The binder covers a mixed patch of its target. On one side lies a helical face, with acidic side chains next to greasy and polar ones. On the other lie strand edges and loops, where much of what is on offer is exposed backbone, along with a basic, proline-containing loop. The target is AMMECR1 domain-containing protein, from Bacteria; the sequence shown may be one domain of it. The binder is a nanobody, a single antibody domain that reaches its target mainly through three loops, CDR1, CDR2 and CDR3.

No laboratory test stands behind this review: structures, contacts and effects on binding are all a model's predictions.

Target sequence: MQGKQEDAYVALARRTVEEYVRTGRQIPVPDDLPEEMYEERAGAFVSIKIKIKPAEVATDGNNYNAQSESSLRLRGCIGTIRAVQSCIAQEIIHNAVSAAVKDPRFEPIVREELDRLVISVDILGDMEPIQSEAQLDVARYGVVVTNGYRRGLLLPNLEGVDTVEEQVAIAKQKAGIGLQEDVQMERFEVVRHS

Starting binder sequence: EVQLQASGGGLVQAGGSLRLSCAASGSNVRVFGWAWYRQSPGKERELVAKSVGKLIRYADSVKGRFTISNDAAKNTVDLQMNSLKPEDTAVYYCNALVGTIESVPDDIDNVWGQGTQVTVSS

In silico complex, binder last:
Amino acid sequence: MQGKQEDAYVALARRTVEEYVRTGRQIPVPDDLPEEMYEERAGAFVSIKIKIKPAEVATDGNNYNAQSESSLRLRGCIGTIRAVQSCIAQEIIHNAVSAAVKDPRFEPIVREELDRLVISVDILGDMEPIQSEAQLDVARYGVVVTNGYRRGLLLPNLEGVDTVEEQVAIAKQKAGIGLQEDVQMERFEVVRHS
Amino acid sequence: EVQLQASGGGLVQAGGSLRLSCAASGSNVRVFGWAWYRQSPGKERELVAKSVGKLIRYADSVKGRFTISNDAAKNTVDLQMNSLKPEDTAVYYCNALVGTIESVPDDIDNVWGQGTQVTVSS
């Protein structure tokens, strides 16, 4: 009964993943996208989750009952902090391929998985320098920490990341920056498409 | 592929002690933070203790009695529970924020272990 149209950003990412997994080819930029995707540049994250079958969920009654019959698991997530492509469409296309087959946490996605994928696209707002953690909010802002060549990012609104101090600490750990080392910090907002 | 395996629950008299352990398995697993949560019947799951990048927090109800500790080399976390009270009776869950050592992914995964029952008799 549900016949809602898929978000244009998500549809582009899905089309890219499906074509690349089926053929090994990255699609060229289509001509049927919203104008801002051709005209604007932004960092983008493509997040791919997969619906897991009930038999793949831990079978302790508590764990099984705590997870819905259609549980989602992270399958790949790759993005860019700042735009590196000529437009948003190209950014999404490149990052969708990377999320599908170049995320080293996971094996490349295979054809048999395609119908179980749940894809989201995050478009990052402009990076804004900040002077202290007081200018962060774990629900509203992502953070970028930088020390020399080392740079770490954490998105806003992640389950289990409850405080700004935790957010910054995790971003430092991801970048290989010691927790006591000084960093330059930036914040950004995210527009989520799902 | 990352799984958490918890152990150490059971039945204990009030005033006693238990030690819960949880291990993260998988090749190239990096843990950025650990937590223990608990859930009593008819109540929502609540944070008991959390450790993220040397930041440690405890629920007020367990402060001074419970100690969270982790071993990065083994990818394990423990919860030492002393001076147990009947109110500590709950199912305890370990939780981890994980990534892989090989990657520089821009996201992390939130992983839950199976619950382990702790029962404190009066």
């Amino acid at each position: 009964m549900q016949g809602k149209q898929e978000d244009a950003y998500v549809a582009l990412a899905r089309r890219t993943v499906e074509e690349y997994v089926r053929t090994g080819r990255q699609i060229p930029v289509p001509d049927d996208l919203p104008e801002e995707m051709y005209e604007e540049r932004a960092g983008a994250f493509v997040s791919i989750k997969i619906k897991i079958k009930p038999a793949e969920v831990a079978t302790d009654g508590n764990n099984y009952n705590a997870q819905s019959e259609s549980s989602l698991r992270l399958r790949g997530c790759i993005g860019t902090i700042r735009a590196v492509q000529s437009c948003i469409a190209q950014e999404i296309i490149h990052n969708a391929v990377s999320a599908a087959v170049k995320d080293p946490r996971f094996e490349p996605i295979v054809r048999e998985e395609l119908d179980r994928l749940v894809i989201s696209v995050d478009i990052l707002g402009d990076m804004e320098p900040i002077q202290s953690e007081a200018q962060l909010d774990v629900a509203r802002y992502g953070v970028v920490v930088t020390n020399g060549y080392r740079r770490g990012l954490l998105l806003p609104n992640l389950e289990g990341v409850d405080t700004v101090e935790e957010q910054v600490a995790i971003a430092k750990q991801k970048a290989g920056i010691g927790l006591q080392e000084d960093v330059q910090m930036e914040r950004f907002e995210v527009v989520r498409h799902s | 592929e990352v799984q958490l395996q918890a152990s150490g629950g059971g039945l204990v008299q009030a005033g006693g002690s238990l030690r819960l352990s949880c291990a993260a398995s998988g090749s190239n697993v990096r843990v950025f933070g650990w937590a223990w949560y608990r859930q009593s019947p008819g109540k929502e799951r609540e944070l008991v203790a959390k450790s993220v990048g040397k930041l440690i927090r405890y629920a007020d109800s367990v402060k001074g009695r419970f100690t969270i500790s982790n071993d990065a080399a083994k990818n394990t976390v423990d919860l030492q529970m002393n001076s147990l009270k009947p109110e500590d009776t709950a199912v305890y869950y370990c939780n981890a924020l994980v990534g892989t050592i090989e990657s520089v992914p821009d996201d992390i995964d939130n992983v839950w272990g199976q619950g382990t029952q702790v029962t404190v008799s009066s």

Numbering runs sequentially along each chain shown, not by an antibody scheme. In the starting design, CDR1 residue Phe32 lies against the target's Ile170, Gln173 and Lys174. CDR2 residues Lys50 and Arg57 form salt bridges with target acids, and CDR3 crosses to the strands and loops. Each mutant below is compared with the incumbent, the best design so far.

## Trial 1: D106S

The mutation D106S, in CDR3, gives a mutant that ranks better than the starting design and becomes the incumbent. Asp106 uses its backbone to hydrogen-bond the target's Lys174, and Ser106 does the same, so that contact cannot explain the gain. Framework residues Val91 and Tyr93 also pick up contacts with the target's Tyr64 and Ala66. One inference is that a small, neutral side chain suits this spot better than a charged one.

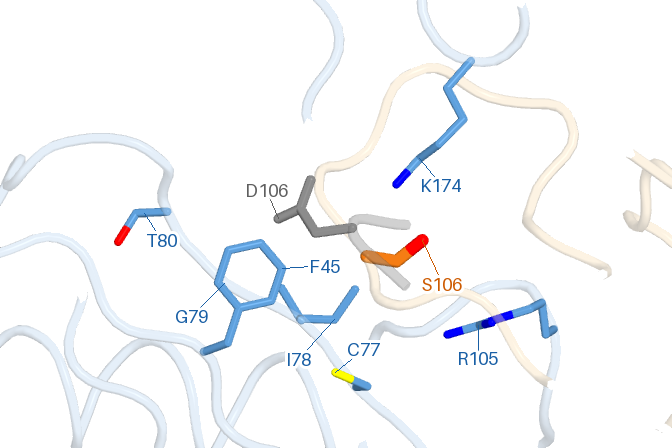
Close-up of D106S with target residues Phe45, Cys77, Ile78, Gly79, Thr80, Arg105 and Lys174; the old side chain is gray, the new one orange and the target blue. Each close-up shows one of several predicted models, with close polar atoms joined by dashes; a bond that most other predictions lack is treated as absent in the text.

## Trial 2: L97M

Next comes L97M, at the start of CDR3. The mutant is predicted to bind worse, and the incumbent stays. Leu97 packs against the target's Gly160, and Met97 still does. However, the binder settles in a shifted position, and the framework contacts with Tyr64 and Ala66 disappear. Both side chains are nonpolar and similar in size, so the local contact gives no clear reason for the drop.

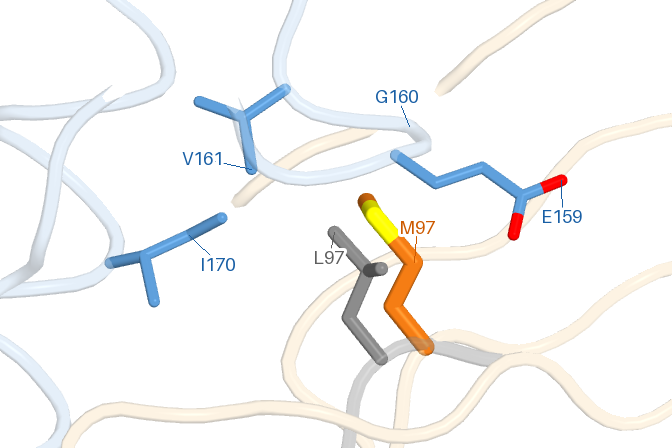
Close-up of L97M with target residues Glu159, Gly160, Val161 and Ile170.

## Trial 3: K54M

K54M, in CDR2, is predicted to be harmless: the mutant ranks about level with the incumbent, which is kept. Lys54 only grazes the target's Leu179, whereas Met54 packs against both Leu179 and Gln180. A nonpolar side chain is a natural partner for leucine, but the added contact brings no predicted benefit. Perhaps this edge of the interface counts for little.

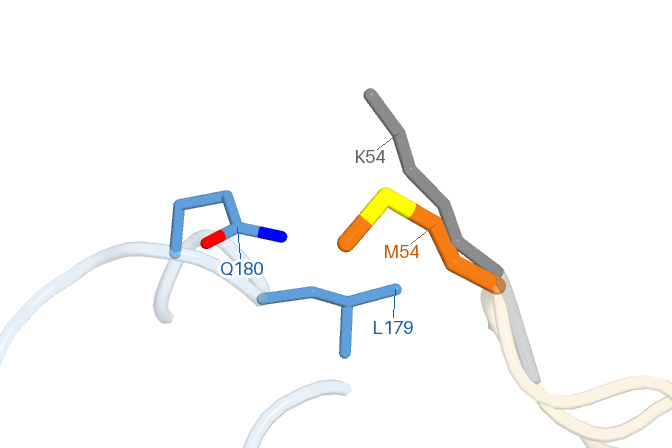
Close-up of K54M with target residues Leu179 and Gln180.

## Trial 4: V52Y

The mutation V52Y, also in CDR2, leaves the ranking about where it was, so the incumbent carries on. Val52 packs on the target's Glu166 and Ile170. Tyr52 keeps both contacts, adds packing on Gly160 and hydrogen-bonds that residue's backbone. Elsewhere, Leu55 gains Ala169, while Arg57 loses its salt bridge with Asp162, Tyr93 loses Tyr64 and Leu97 loses Gly160. The gains and losses may simply offset each other.

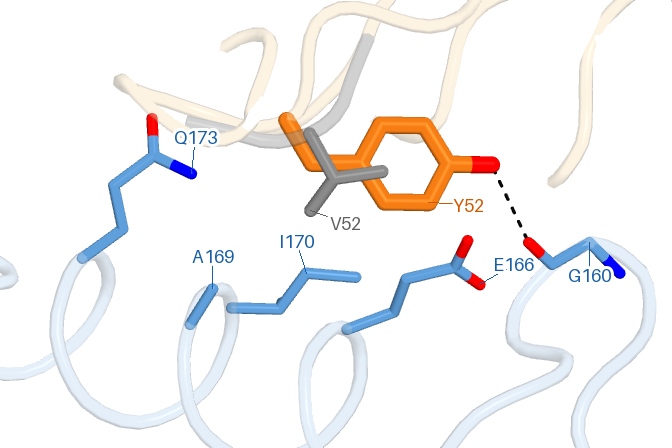
Close-up of V52Y with target residues Gly160, Glu166, Ala169, Ile170 and Gln173.

## Trial 5: R57E

R57E reverses a charge in CDR2, and the mutant ranks worse; the incumbent is unchanged. Arg57 forms salt bridges with the target's Asp162 and Glu166. Glu57 can form neither, and it sits close to Glu166, where like charges probably repel. The backbone hydrogen bond from Phe32 to Gln173 is lost too, as are framework contacts with Tyr64 and Ala66, so the damage may not be purely local.

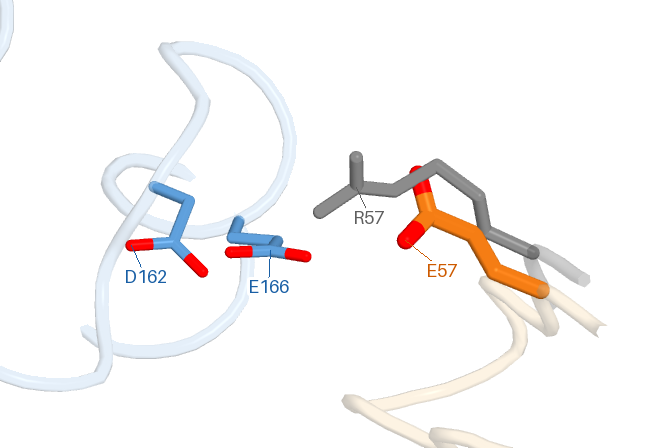
Close-up of R57E with target residues Asp162 and Glu166.

## Trial 6: T100A

With T100A, in CDR3, the mutant ranks better and takes over as the incumbent. Thr100 packs on the target's Pro104 and Arg105, and Ala100 holds the same two contacts with less side chain. Val29 in CDR1 now reaches Arg105 as well, although Tyr93 loses Tyr64 and Trp112 loses Ala66. A small, nonpolar side chain may be what suits the surface beside Pro104.

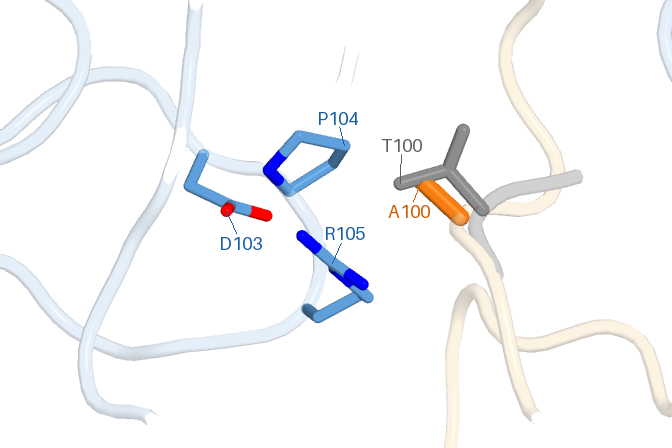
Close-up of T100A with target residues Asp103, Pro104 and Arg105.

## Trial 7: A100W

The same position is now changed by A100W, and the mutant is predicted to bind worse. The incumbent keeps Ala100. Trp100 still packs on the target's Pro104 and Arg105, and Ile108 gains Leu158. But CDR1 loses its hold nearby: Asn28 no longer hydrogen-bonds the backbone of Pro104 or packs on it, and Val29 leaves Arg105. The likely problem is bulk, with a large side chain displacing neighboring contacts.

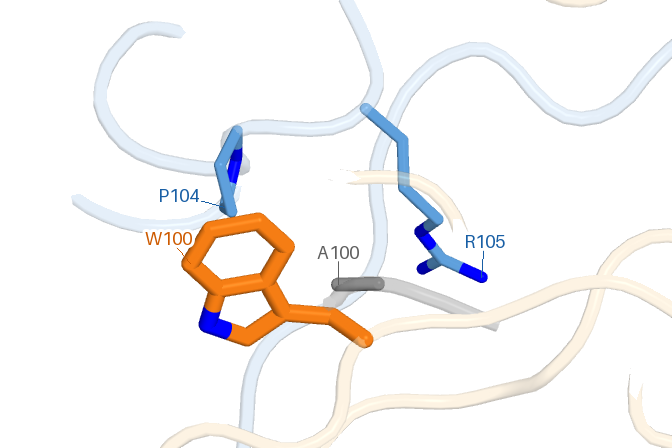
Close-up of A100W with target residues Pro104 and Arg105.

## Trial 8: G99L

G99L, one residue earlier in CDR3, is predicted to be very harmful: the mutant ranks far worse and is dropped. Gly99 merely brushes the target's Arg105, and Leu99 merely brushes Lys174. The larger losses are elsewhere. Glu1, at the binder's first residue, loses its backbone pairing with Arg105, and Asn28 loses Pro104. Adding a side chain where there was none may disturb the loop's surroundings.

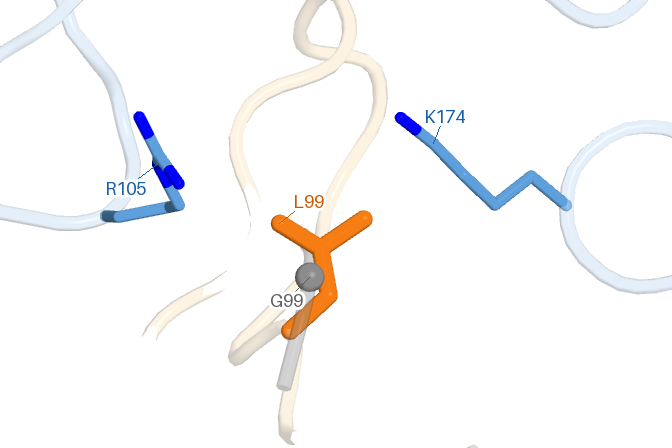
Close-up of G99L with target residues Arg105 and Lys174.

## Trial 9: P105Y

In P105Y, a CDR3 proline gives way to an aromatic residue, and the mutant ranks worse. The incumbent stands. Pro105 packs on the target's Phe45 and Ile81, and its backbone pairs with that of Gly79. Tyr105 keeps only Ile81, and Glu102 loses Pro104. Loss of the backbone pairing with Gly79 is a plausible reason for the decline.

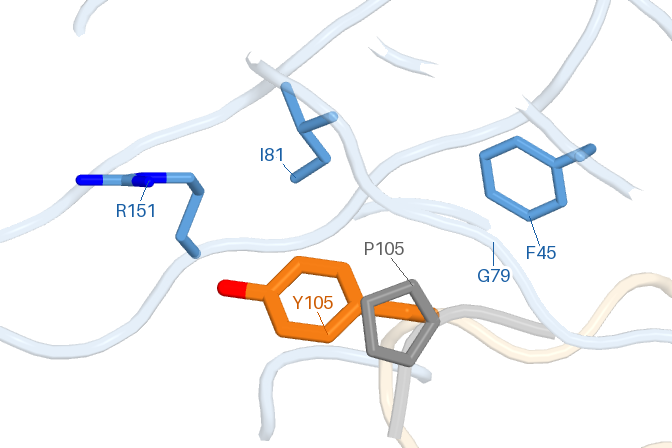
Close-up of P105Y with target residues Phe45, Gly79, Ile81 and Arg151.

## Trial 10: R57K

R57K keeps the positive charge in CDR2 and is predicted to be harmless; the mutant ranks about the same, and the incumbent remains. Yet Arg57 has salt bridges with the target's Asp162 and Glu166, while Lys57 has no lasting contact at all. Those salt bridges therefore seem dispensable in the predictions. Taken with R57E, this suggests that avoiding negative charge here matters more than making a particular contact.

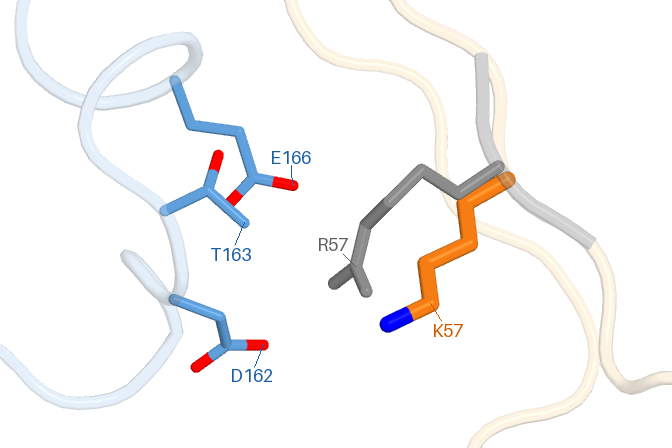
Close-up of R57K with target residues Asp162, Thr163 and Glu166.

## Trial 11: K50R

Another exchange of like for like, K50R in CDR2, produces a mutant that ranks worse, and the incumbent holds. Lys50 hydrogen-bonds the backbone of the target's Gly160, forms salt bridges with Asp162 and Glu166, and packs on Glu166. Arg50 keeps the hydrogen bond and both salt bridges, but its packing moves to Gly160. Arginine's larger size may be less welcome here, though the contacts alone hardly account for the result.

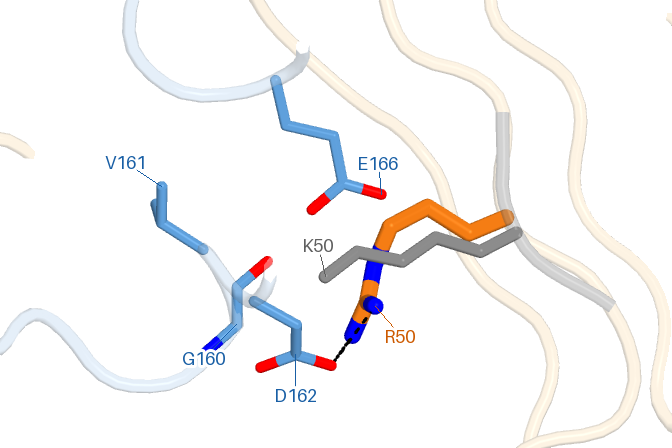
Close-up of K50R with target residues Gly160, Val161, Asp162 and Glu166.

## Trial 12: S103R

S103R, in CDR3, makes no clear difference to the ranking, and the incumbent is retained. Ser103 touches the target's Lys174 only lightly, and Arg103 has no steady contact with the target. Arginine and lysine carry the same charge, so there is little reason to expect attraction between them. With so little at stake before or after, a neutral result is unsurprising.

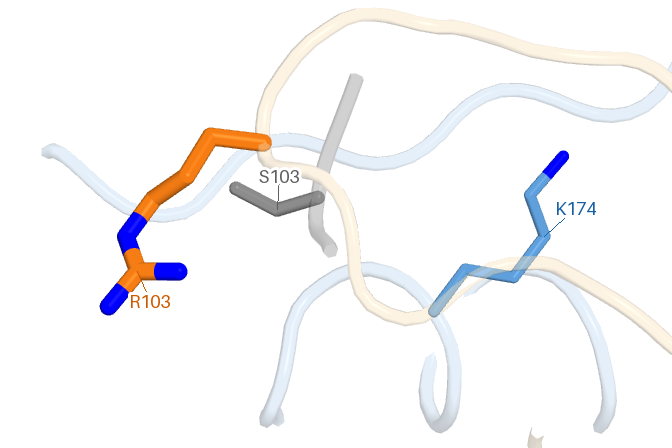
Close-up of S103R with target residue Lys174.

## Trial 13: A100D

A100D returns to the position beside the basic loop, and the mutant ranks far worse. The incumbent is kept. Ala100 packs on the target's Pro104 and Arg105; Asp100 retains only Arg105. Asn28 again loses Pro104, and Val29 loses Arg105. Opposite charges might have been expected to help, but the better inference is that a charged side chain is a poor substitute for a small, nonpolar one against Pro104.

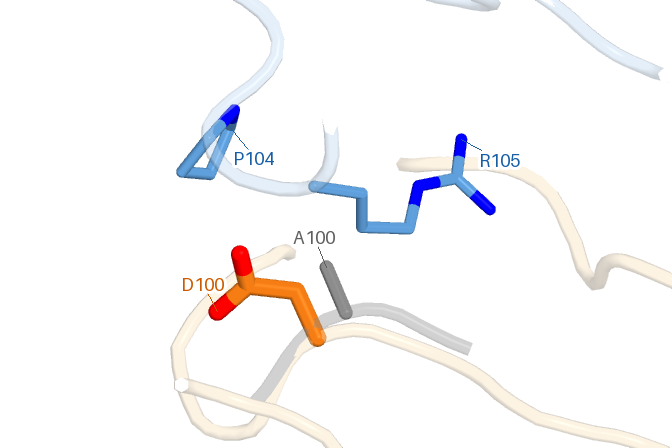
Close-up of A100D with target residues Pro104 and Arg105.

## Trial 14: F32Y

The CDR1 mutation F32Y is predicted to be neutral, so the incumbent does not change. Phe32 packs on the target's Ile170, Gln173 and Lys174 while its backbone hydrogen-bonds Gln173. Tyr32 reproduces all of this. The aromatic ring common to both probably preserves the packing, and the added hydroxyl finds no new partner.

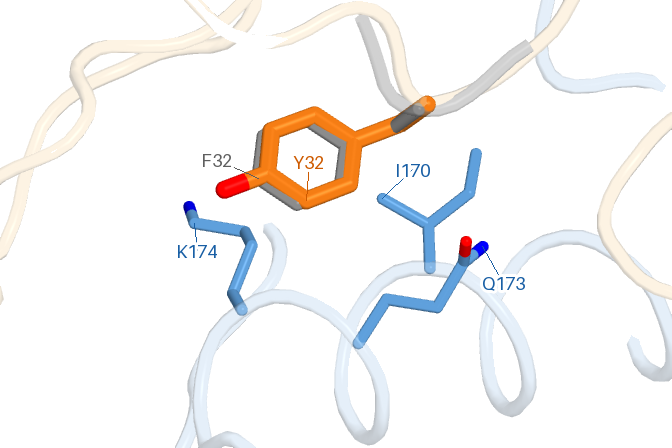
Close-up of F32Y with target residues Ile170, Gln173 and Lys174.

## Trial 15: P105R

P105R ranks about level with the incumbent, which stays in place. Pro105 packs on the target's Phe45 and Ile81. Arg105 of the binder gives these up for Ile78, but keeps the backbone pairing with Gly79 and adds a side-chain hydrogenbond to that residue's backbone. Asp107 gains Leu155, and Glu102 loses Pro104. Keeping the Gly79 pairing, which P105Y loses, may be what spares this mutant.

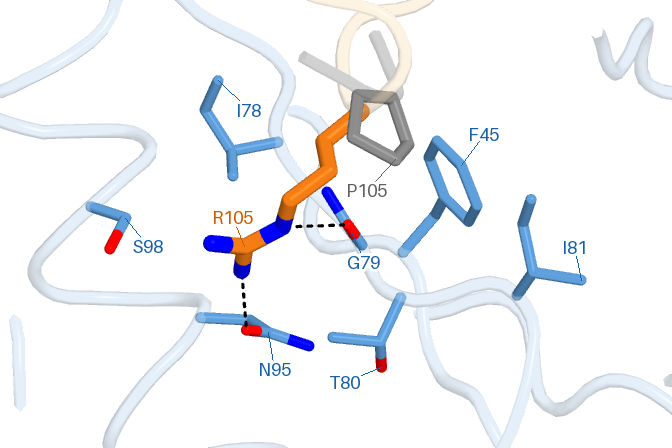
Close-up of P105R with target residues Phe45, Ile78, Gly79, Thr80, Ile81, Asn95 and Ser98.

## Trial 16: S106R

With S106R, in CDR3, the mutant is predicted to bind worse, and the incumbent keeps Ser106. The backbone hydrogen bond to the target's Lys174 survives, but Asn28 loses Pro104 and Val29 loses Arg105. Aspartate also ranks below serine here, so the inference that fits both comparisons is a preference for a small, neutral side chain.

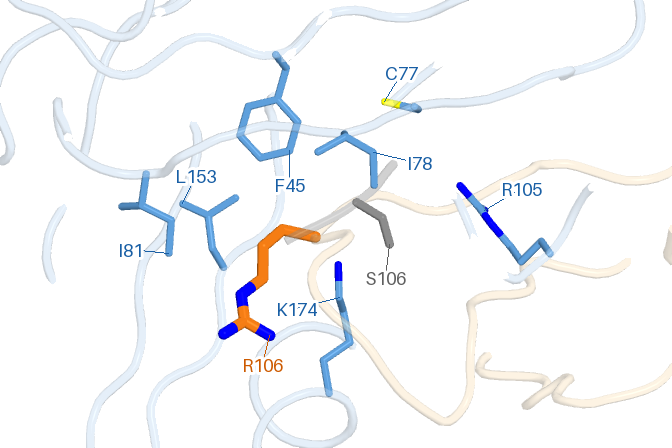
Close-up of S106R with target residues Phe45, Cys77, Ile78, Ile81, Arg105, Leu153 and Lys174.

## Trial 17: D107G

D107G removes a charged side chain from CDR3, and the mutant ranks better, becoming the incumbent. Asp107 packs on the target's Cys77, and its backbone hydrogen-bonds Arg105. Gly107 keeps the Arg105 bond and pairs backbone to backbone with Cys77, while Val98 gains a backbone bond to Arg105. Against that, Arg57 loses Glu166, Ile108 loses Ile170 and Asn110 loses its packing on Glu159. Having no side chain may favor the new backbone pairing.

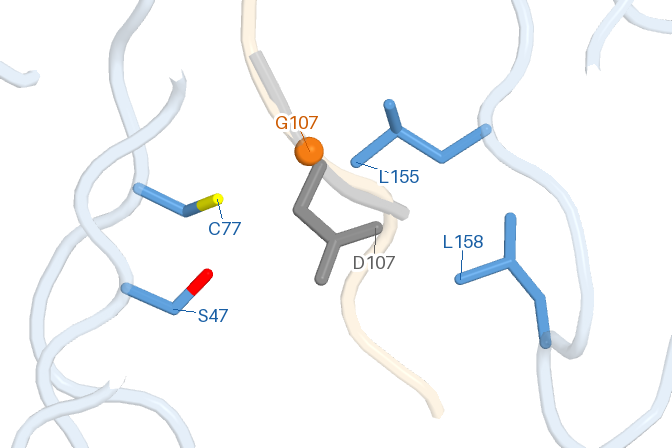
Close-up of D107G with target residues Ser47, Cys77, Leu155 and Leu158.

## Trial 18: G99L

G99L is tried again, now on the incumbent with Gly107, and the mutant ranks far worse. The incumbent stays. Both Gly99 and Leu99 only skim the target's Arg105, but the binder shifts. Glu1 loses its backbone pairing with Arg105 and its packing on Phe106, and Asn28 loses its hydrogen bond to the backbone of Pro104. Arg57 regains Glu166, with no visible rescue. As before, an added side chain appears poorly tolerated.

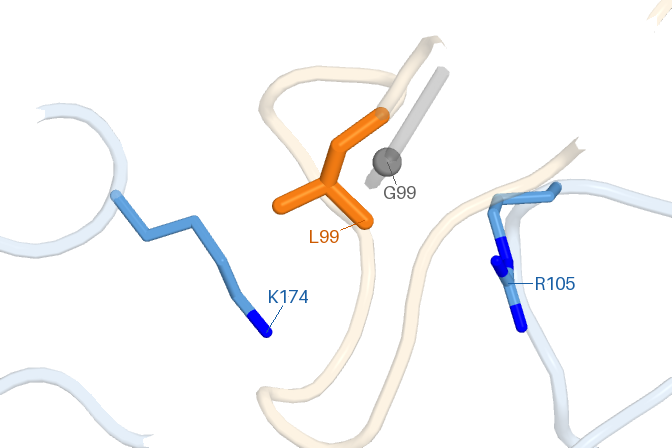
Close-up of G99L with target residues Arg105 and Lys174.

## The overall best

The best design is the D107G mutant, which carries D106S, T100A and D107G together. It ranks far better than the starting design, and its interface is modelled with confidence.

Final binder sequence: EVQLQASGGGLVQAGGSLRLSCAASGSNVRVFGWAWYRQSPGKERELVAKSVGKLIRYADSVKGRFTISNDAAKNTVDLQMNSLKPEDTAVYYCNALVGAIESVPSGIDNVWGQGTQVTVSS

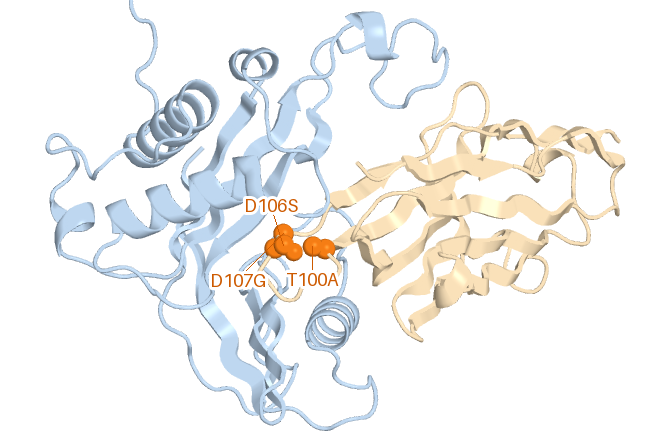
The whole final complex, with the target pale blue, the binder pale orange and the side chains that differ from the start shown as orange spheres.

## What this target wants from a binder

The predictions favor a CDR3 that meets the strands and loops largely through its backbone. Position 99 should stay glycine: leucine is strongly disfavored in both settings tried. Position 100 wants something small and nonpolar beside the target's Pro104 and Arg105; alanine ranks above threonine, tryptophan and, by a wide margin, aspartate. Position 106 favors small, neutral serine over either charge tried, and position 107 favors glycine over aspartate. At 105, proline or arginine serves, and both keep the pairing with Gly79; tyrosine does not.

Against the helix and its neighboring loop, keep an aromatic residue at 32, where phenylalanine and tyrosine do equally well, and lysine at 50, facing Asp162 and Glu166. Keep leucine at 97, though the reason is unclear. At 57, avoid negative charge; arginine and lysine are interchangeable. Positions 52, 54 and 103 tolerate the single changes tried, so they offer room rather than clear gains.

Finally, watch Glu1, Asn28 and Val29. They were never mutated, so their own worth is untested, but their contacts with Pro104 and Arg105 often vanish in CDR3 mutants that rank worse. A new contact, or even a preserved salt bridge, is not by itself a sign of better predicted binding.